# Fitting a minibinder to the strand edge and helix of a DUF2703 protein

An exposed β-strand edge offers backbone hydrogen bonds, while a helix beside it offers side chains ranging from oily to positively charged. This site on a bacterial DUF2703 domain-containing protein has both, so a binder faces the problem of matching two kinds of chemistry with one small fold.

Target sequence: MTLLVIRHASPSAPRPQLPAQLSGHRVLCSDCASLSEVRQCLCQPQARSADWVLLDVGTADEAQWQAEGGALQAALERLPAQYIELQARSEPGLDARLRLQHGPAAVVVDQRSQQAGYPLSLAIVGRRLAQEG

Starting binder, 73 residues: SLFREMEENSKFVRKLLKRRFPKRDVAIRAEIKGGVRLNVELTPTKAAIAAGLDLPPPDIRVTFPPGFVLPDQ

The two are predicted to dock like this:
């Protein structure tokens, strides 16, 4: 019973403080330096067995989106869990970029600091996990 | 209904943010963008300003798909 946080950030960016548990579920974090690593993480057993995923999309240039978009779309469409999309910018989101059938359960945009983005995303997931519990 | 979704999701978000950021006031403007979208501003309270805290507001937006409602606790 897990929540998997997939964090796409530069290696130098400070890691957010995450609780060890959320509503009785273990919180695990995978750090990714590229969209390719995000895709790989989404395909691993840890992501496929998670009850929820929090996807901190981060920033990638257009070349990465062009090179990885199709594979990333396929990975997200195959993800069994529901997921929250956390963004630092309003547009474009994953749905606009990838034309997803299995879209996120919510999109949280926290421009500038992301000081509210993680707490809000975790609270949304936590409320949904407690409902099932 | 979209009205119920707007009310329930706004209540959840406001309650959480006020608890998490007690030195900020929470303003939410709800709109329909397929589902419910909440545009949230966190501004310093008058007490925080009087205490000399300079807390620039983050721009926060939460978008839910149609039919998604956060359960009330």
């Amino acid at each position: 019973m897990t929540l998997l946080v997939i964090r796409h950030a530069s290696p130098s960016a400070p890691r957010p403080q995450l609780p060890a548990q959320l509503s009785g579920h273990r919180v695990l974090c995978s750090d990714c330096a590229s969209l390719s690593e995000v895709r790989q993480c989404l395909c691993q057993p840890q992501a496929r067995s998670a009850d929820w995923v929090l996807l901190d999309v981060g920033t990638a240039d257009e070349a990465q989106w062009q090179a990885e978009g199709g594979a990333l779309q396929a990975a997200l469409e195959r993800l069994p869990a529901q997921y929250i999309e956390l963004q630092a910018r309003s547009e474009p989101g994953l749905d606009a970029r990838l034309r997803l059938q299995h879209g996120p359960a919510a999109v949280v945009v926290d421009q500038r600091s992301q000081q509210a983005g993680y707490p809000l995303s975790l609270a949304i997931v936590g409320r949904r996990l407690a409902q099932e519990g | 209904s979209l009205f119920r979704e707007m009310e329930e999701n706004s209540k959840f978000v406001r309650k959480l943010l006020k608890r998490r950021f007690p030195k900020r006031d929470v303003a939410i403007r709800a709109e329909i963008k397929g589902g419910v979208r909440l545009n949230v501003e966190l501004t310093p309270t008058k007490a925080a300003i009087a205490a000399g805290l300079d807390l620039p507001p983050p721009d926060i937006r939460v978008t839910f798909p149609p039919g998604f409602v956060l359960p009330d606790q």

The structures here are predictions, and every verdict on binding is computed from their interfaces rather than measured.

At the start, the binder's third strand pairs with target Val107, Val109 and Gln111. Its first helix and tail loop lie against the target helix that carries Leu120, Ala123, Ile124 and Arg127. Each step makes one or two replacements in the reference, the best design so far, and is compared with it.

## The paired strand and the helix face

Step 1. What happens with I60V and R61E in the binder's pairing strand?

Result: Predicted affinity is about the same, and the reference stays. The shorter Val60 touches target Asp110 instead of Ala116. Glu61 loses arginine's hydrogen bond to target Ser90 and its packing on Val109, but keeps the backbone bond to Val109, which may matter more.

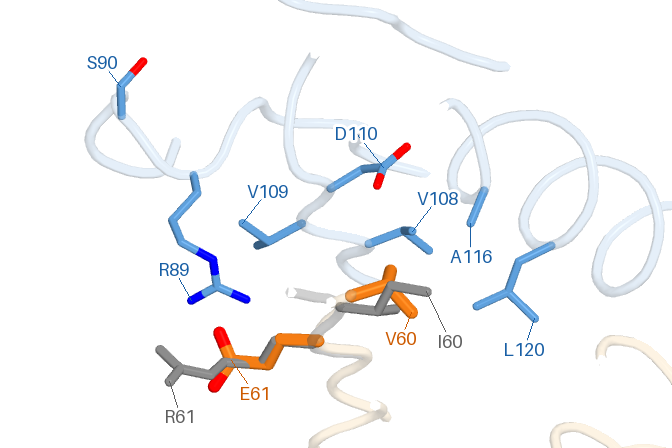
I60V and R61E near target Ser90, Val109, Asp110 and Ala116, with old side chains gray, new ones orange and target residues blue. Dashes in these pictures mark polar contacts in a single prediction; some don't hold up in repeat predictions, and the text doesn't count them.

Step 2. How do V62S and F64W fare, farther along that strand?

Result: The design is far less likely to bind, by the model, which finds no reliable placement for it. In the reference, Val62 rests on target Val108 and Leu120, and Phe64 on Ala106 and Ile124. Serine may be too polar for this nonpolar patch, tryptophan too bulky, or both.

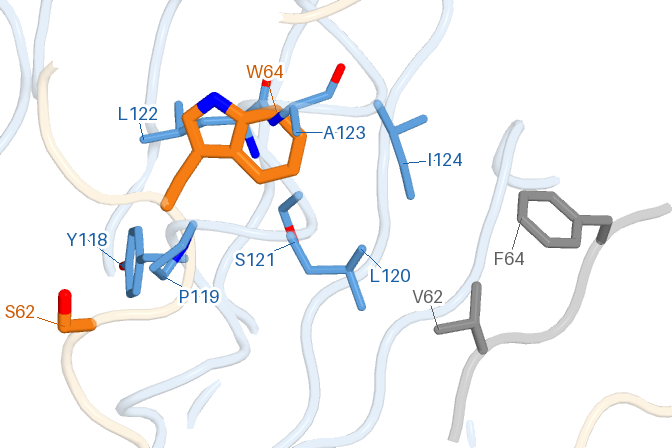
V62S and F64W, laid onto the reference's pose, beside target Leu120, Ala123 and Ile124.

Step 3. What does F12Y do in the binder's first helix?

Result: It lowers predicted affinity. Phe12 lies across target Ala123, Ile124 and Arg127, whereas Tyr12 keeps only Ala123. The added hydroxyl probably keeps the ring from settling as closely against the helix.

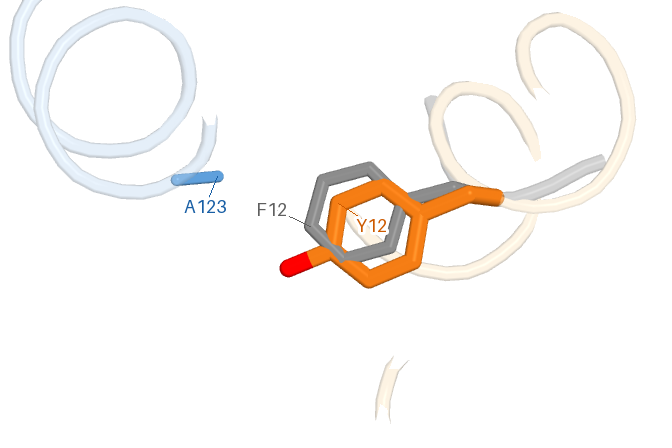
F12Y beside target Ala123, with the old binder laid onto the new pose.

Step 4. What follows from P58M and I60V, near the start of the pairing strand?

Result: Predicted affinity is much higher, and this design becomes the reference. Pro58 only grazed target Asp110, and Met58 lightly brushes Gln115 and Ala116. Val60 meets target Leu120 as well as Ala116, while binder Asp59 gains contact with target Arg112. The strand may seat better, but neither replacement is tested alone, and I60V gave no gain alongside R61E.

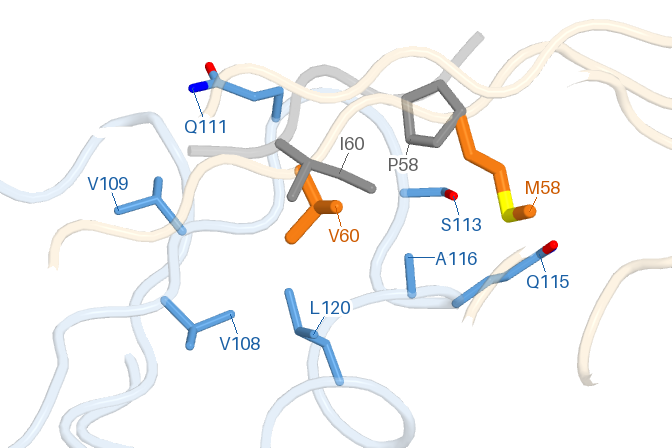
P58M and I60V near target Gln115, Ala116 and Leu120.

## The strand's flanks and the neighboring loops

Step 5. How does the binder respond to two lysines, R61K in the strand and P71K in the tail?

Result: By the model, it is about as likely to bind, so neither is kept. Lys61 preserves the backbone bond to target Val109. Lys71 trades proline's packing on target Arg127 and Gln131 for hydrogen bonds from its backbone, apparently an even exchange.

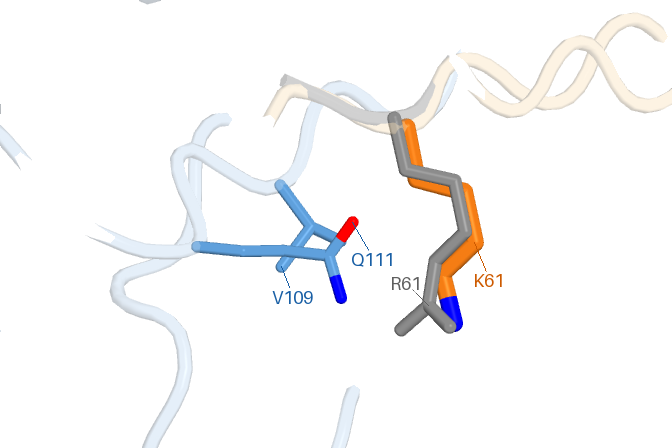
R61K beside target Val109 and Gln111.

Step 6. What about two leucines, F21L in the loop after the first helix and R61L in the strand?

Result: Predicted affinity is far lower, with no dependable bound structure. In the reference, Phe21 touches target Ala116 and Arg61 pairs with target Val109. Losing the aromatic ring or putting an oily group at a polar position could be responsible, but the contacts cannot say which.

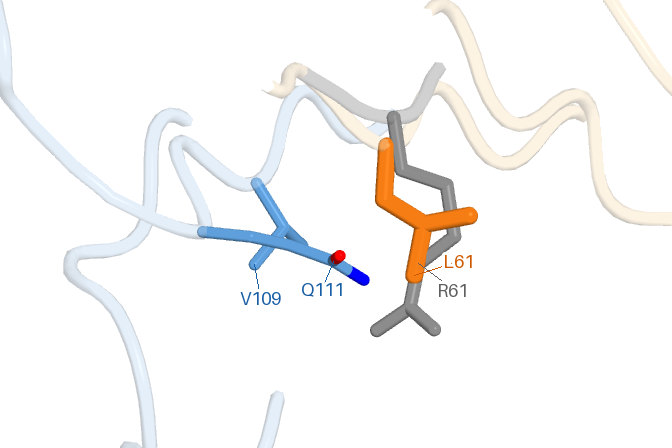
R61L beside target Val109 and Gln111.

Step 7. What is the effect of R20I, at the end of the first helix?

Result: Predicted affinity hardly moves, and the reference is unchanged. Isoleucine sits against target Pro119 as arginine did, suggesting that this contact needs no positive charge.

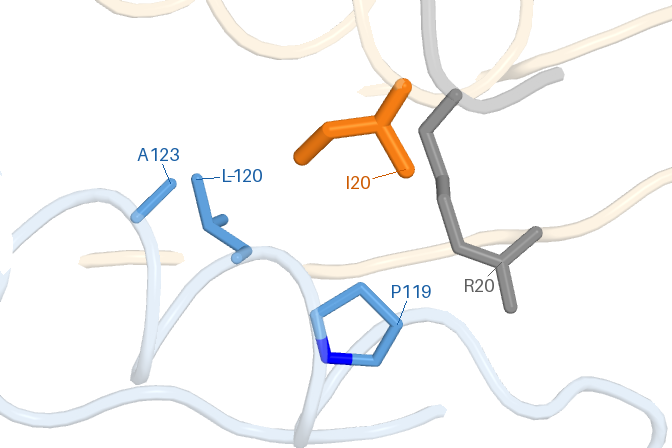
R20I near target Pro119, Leu120 and Ala123.

Step 8. Where do V13D in the helix and M58Q in the strand lead?

Result: Binding becomes far less likely, by the model, and the binder's position is uncertain. Val13 normally lies on target Leu120, where burying a charged aspartate should be costly. Met58 has only light contact with target Gln115 and Ala116, but its replacement may contribute too.

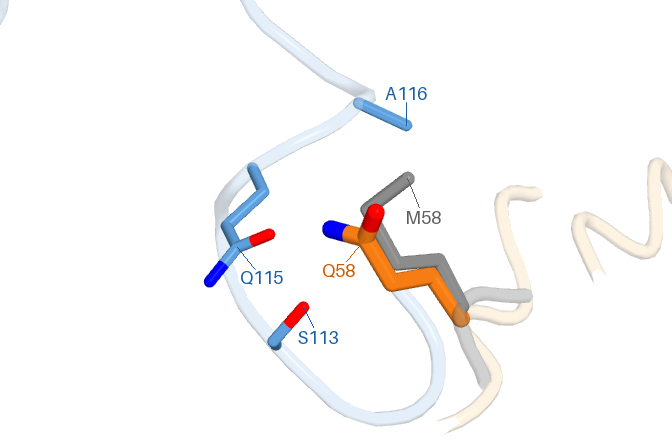
M58Q, laid onto the reference's pose, near target Ser113, Gln115 and Ala116.

Step 9. What do two glycines do, D59G in the strand and P71G in the tail?

Result: They raise predicted affinity, giving a new reference. Gly59 keeps the backbone bond to target Gln111. Aspartate's salt bridge to target Arg112 goes, but binder Glu41 forms one instead. Gly71 gives up packing on target Arg127 and Gln131, and both its backbone and that of binder Leu70 hydrogen-bond to Arg127. Added flexibility may allow these adjustments, though the credit cannot be divided.

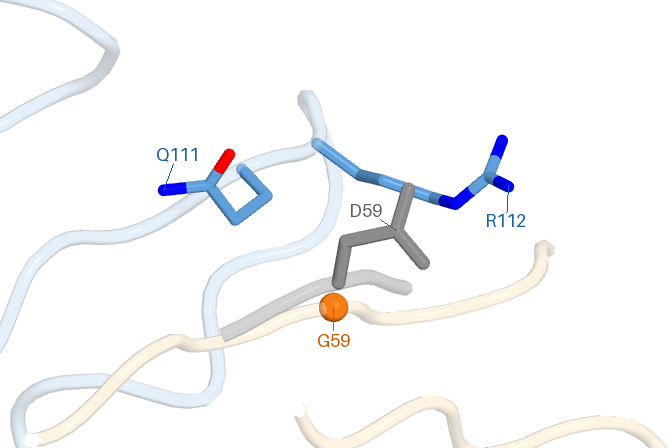
D59G beside target Gln111 and Arg112.

Step 10. How does R20Y in the helix combine with M58Q in the strand?

Result: The pair makes binding less likely, by the model. Tyr20 rests on target Pro119, which Arg20 now only grazes. Gln58 exchanges methionine's packing on target Gln114 and Ala116 for a hydrogen bond to the Ala116 backbone. That bond may not repay the cost of stripping water from glutamine, though tyrosine could also be at fault.

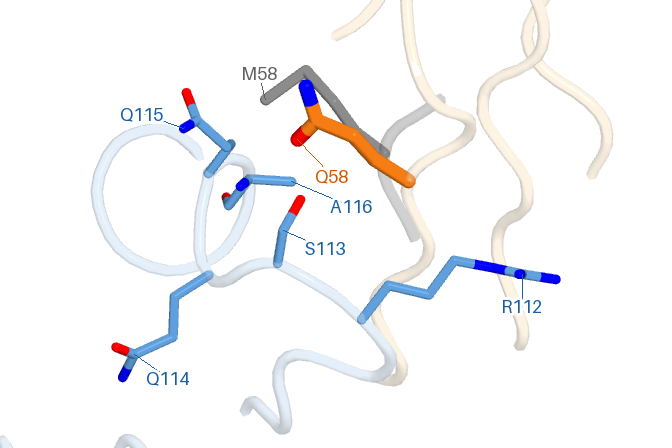
M58Q near target Gln114, Gln115 and Ala116.

Step 11. What comes of R61Q and T63S, in the middle of the strand?

Result: Predicted affinity stays level, and neither is carried forward. The backbone bonds to target Val109 and Val107 persist, and Gln61 touches target Gln111 as arginine did. These two positions seem to act mainly through their backbones.

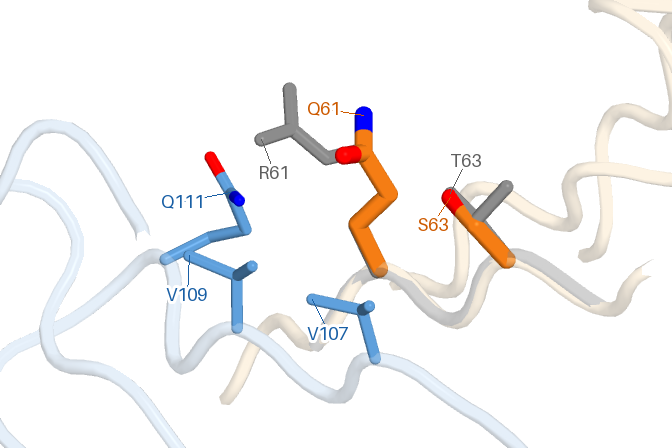
R61Q and T63S opposite target Val107, Val109 and Gln111.

## The tail loop and the target helix

Step 12. What does P65R do, just past the pairing strand?

Result: The design is more likely to bind, by the model, and becomes the reference. Pro65 simply rested on target Ala105. Arg65 keeps that contact and adds a backbone-to-backbone bond there, plausibly because it has the amide hydrogen that proline lacks. It also hydrogen-bonds to target Gln82 and the backbones of Gly103 and Pro104, polar groups well suited to a long hydrogen-bond donor.

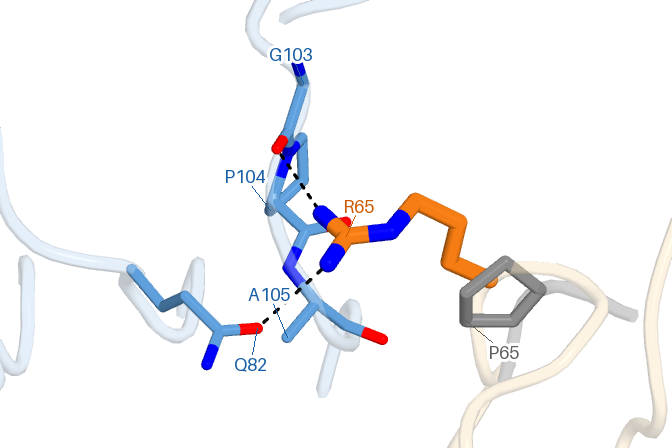
P65R with target Gln82, Gly103, Pro104 and Ala105.

Step 13. How do L16A in the helix and G71P in the tail compare with the reference?

Result: Predicted affinity is lower. Leu16 sits against target Ala123, whereas Ala16 scarcely reaches it or Leu120. Pro71 touches target Gln131 and bonds through its backbone to Arg127, but the salt bridge from binder Glu41 to target Arg112 disappears. This step alone cannot separate the two effects.

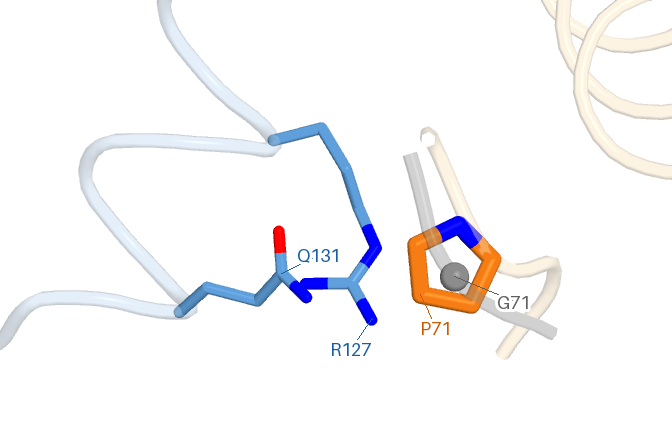
G71P beside target Arg127 and Gln131.

Step 14. What happens with two alanines, R20A in the helix and L70A in the tail?

Result: Predicted affinity falls sharply. Leu70 covers target Ile124, Arg127 and Arg128, with its backbone bonded to Arg127 and Gln131. Ala70 retains only the Ile124 contact. Position 20 loses just a glancing touch on target Pro119, so the missing leucine is the likelier cause, although it is not isolated.

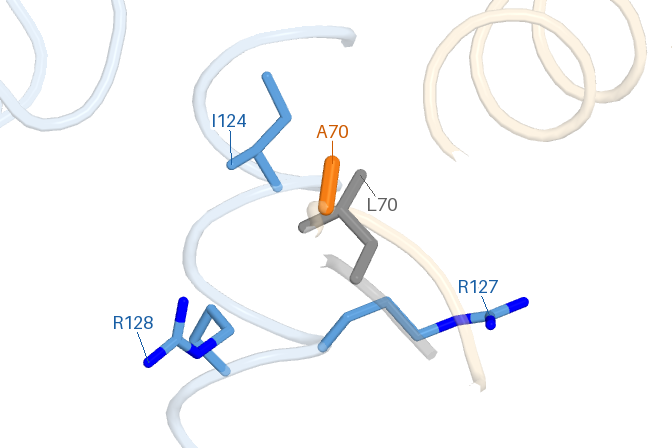
L70A against target Ile124, Arg127 and Arg128.

Step 15. What is the outcome of V60H in the strand with F68L in the tail?

Result: By the model, this variant is less likely to bind. His60 keeps valine's target partners, Ala116 and Leu120, but brings a polar ring to a nonpolar spot. Leu68 holds target Ala105 and Arg128 while losing phenylalanine's reach to target Trp52 and Ile124. Either change could explain the decline.

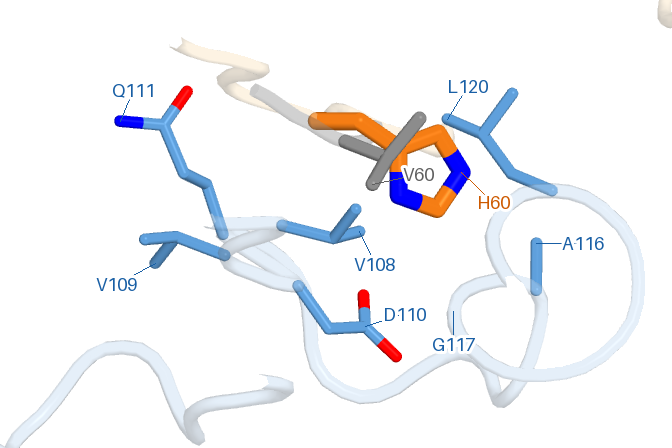
V60H near target Val108, Ala116 and Leu120.

Step 16. What does the helix replacement L16A do by itself?

Result: It lowers predicted affinity. Leucine's packing on target Ala123 shrinks to a faint touch, and binder Met58 loses target Gln114 and Ala116. The larger side chain may help seat the whole binder, and its loss could be enough to explain step 13.

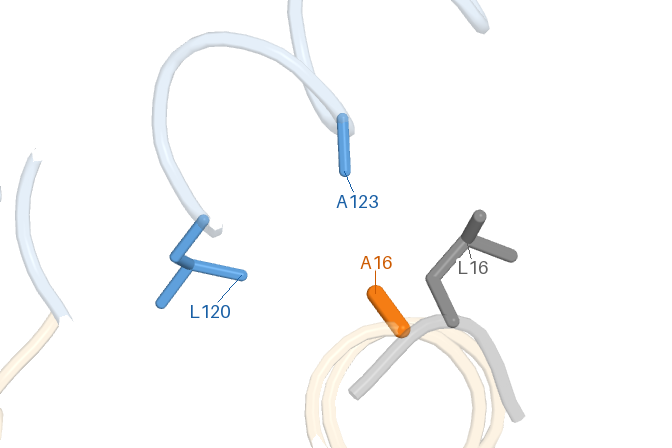
L16A facing target Leu120 and Ala123.

## Along the seam between strand and helix

Step 17. How do R61K in the strand and F68Y in the tail fare together?

Result: The model rates binding as less likely. Lys61 keeps the backbone bond to target Val109. Tyr68 gains a hydrogen bond to target Arg128 but loses contact with Ile124. Since R61K was tolerated in step 5, the added hydroxyl is the more probable cause.

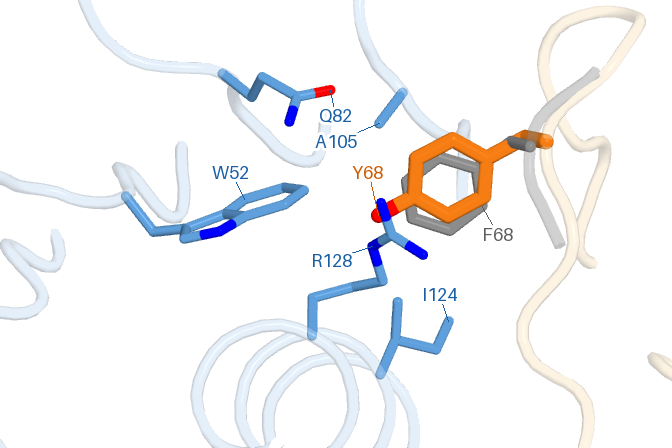
F68Y among target Trp52, Ala105, Ile124 and Arg128.

Step 18. What changes with V62M in the pairing strand?

Result: Predicted affinity drops. Met62 touches target Val108 and Leu120 just as valine does, so the contacts do not explain the drop. Compact, β-branched valine may fit the space or support the strand better.

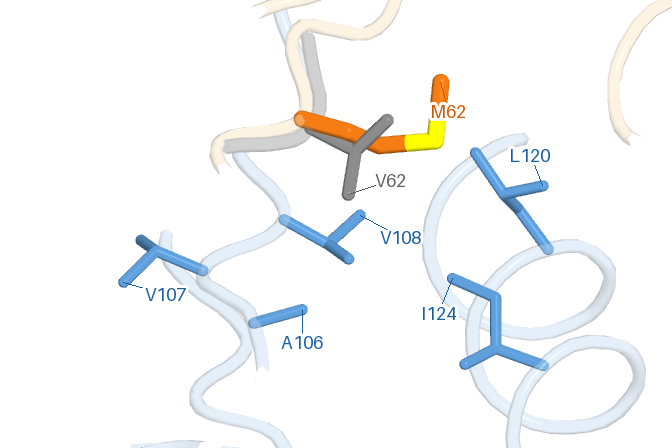
V62M near target Val108, Leu120 and Ile124.

Step 19. What does adding a methyl group to the strand, G59A, do?

Result: Predicted affinity is essentially unchanged, and the reference keeps glycine. Ala59 maintains the backbone bond to target Gln111 and adds packing on Gln111 and Arg112. Glycine's unusual flexibility therefore seems unnecessary here.

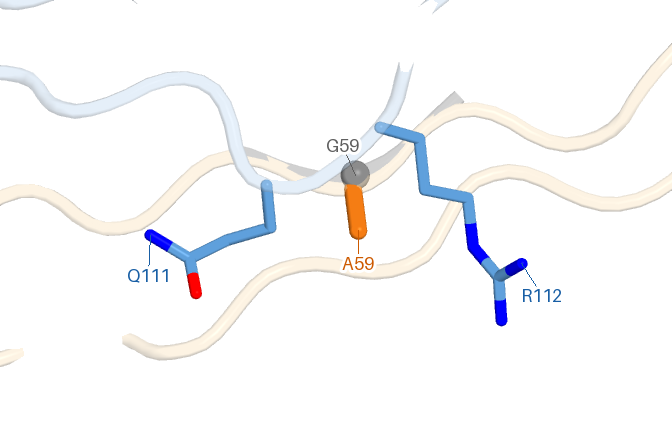
G59A beside target Gln111 and Arg112.

## The interface as a whole

The best design is the reference from step 12. It carries P58M, D59G, I60V, P65R and P71G, and has a confidently modelled interface with far higher predicted affinity than the start.

Final binder: SLFREMEENSKFVRKLLKRRFPKRDVAIRAEIKGGVRLNVELTPTKAAIAAGLDLPPMGVRVTFRPGFVLGDQ

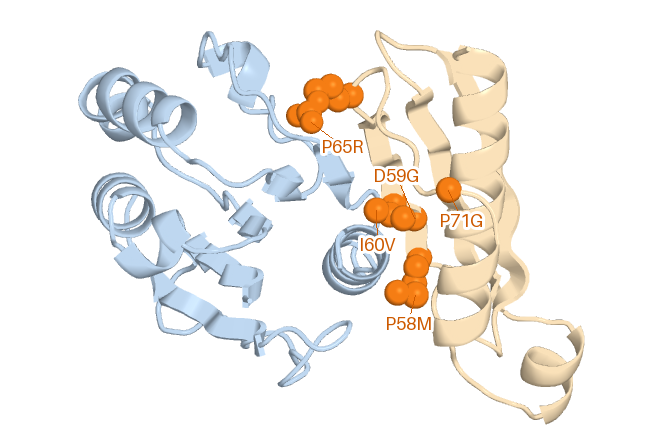
The final complex, with the target pale blue, the binder pale orange and side chains that differ from the start shown as orange spheres.

The predictions favor a binder whose backbone at positions 59, 61, 63 and 65 pairs with target Gln111, Val109, Val107 and Ala105. Glycine or alanine serves at 59, several polar side chains at 61, and threonine or serine at 63. Arginine is preferred to proline at 65, where it also reaches target Gln82 and the nearby loop backbone.

Beside that strand, they favor closely fitted nonpolar side chains. Single replacements support binder Phe12 and Leu16 against target Ala123, and Val62 against target Val108 and Leu120. Paired replacements point, less certainly, to binder Val13, Phe21, Met58, Val60, Phe64, Phe68 and Leu70.

By the model, the things to avoid are charge or polarity facing target Leu120, tyrosine in place of binder Phe12 and probably Phe68, methionine in place of Val62, and trimming Leu16 or, most likely, Leu70 to alanine. An extra hydrogen bond is not expected to make up for lost packing on this face.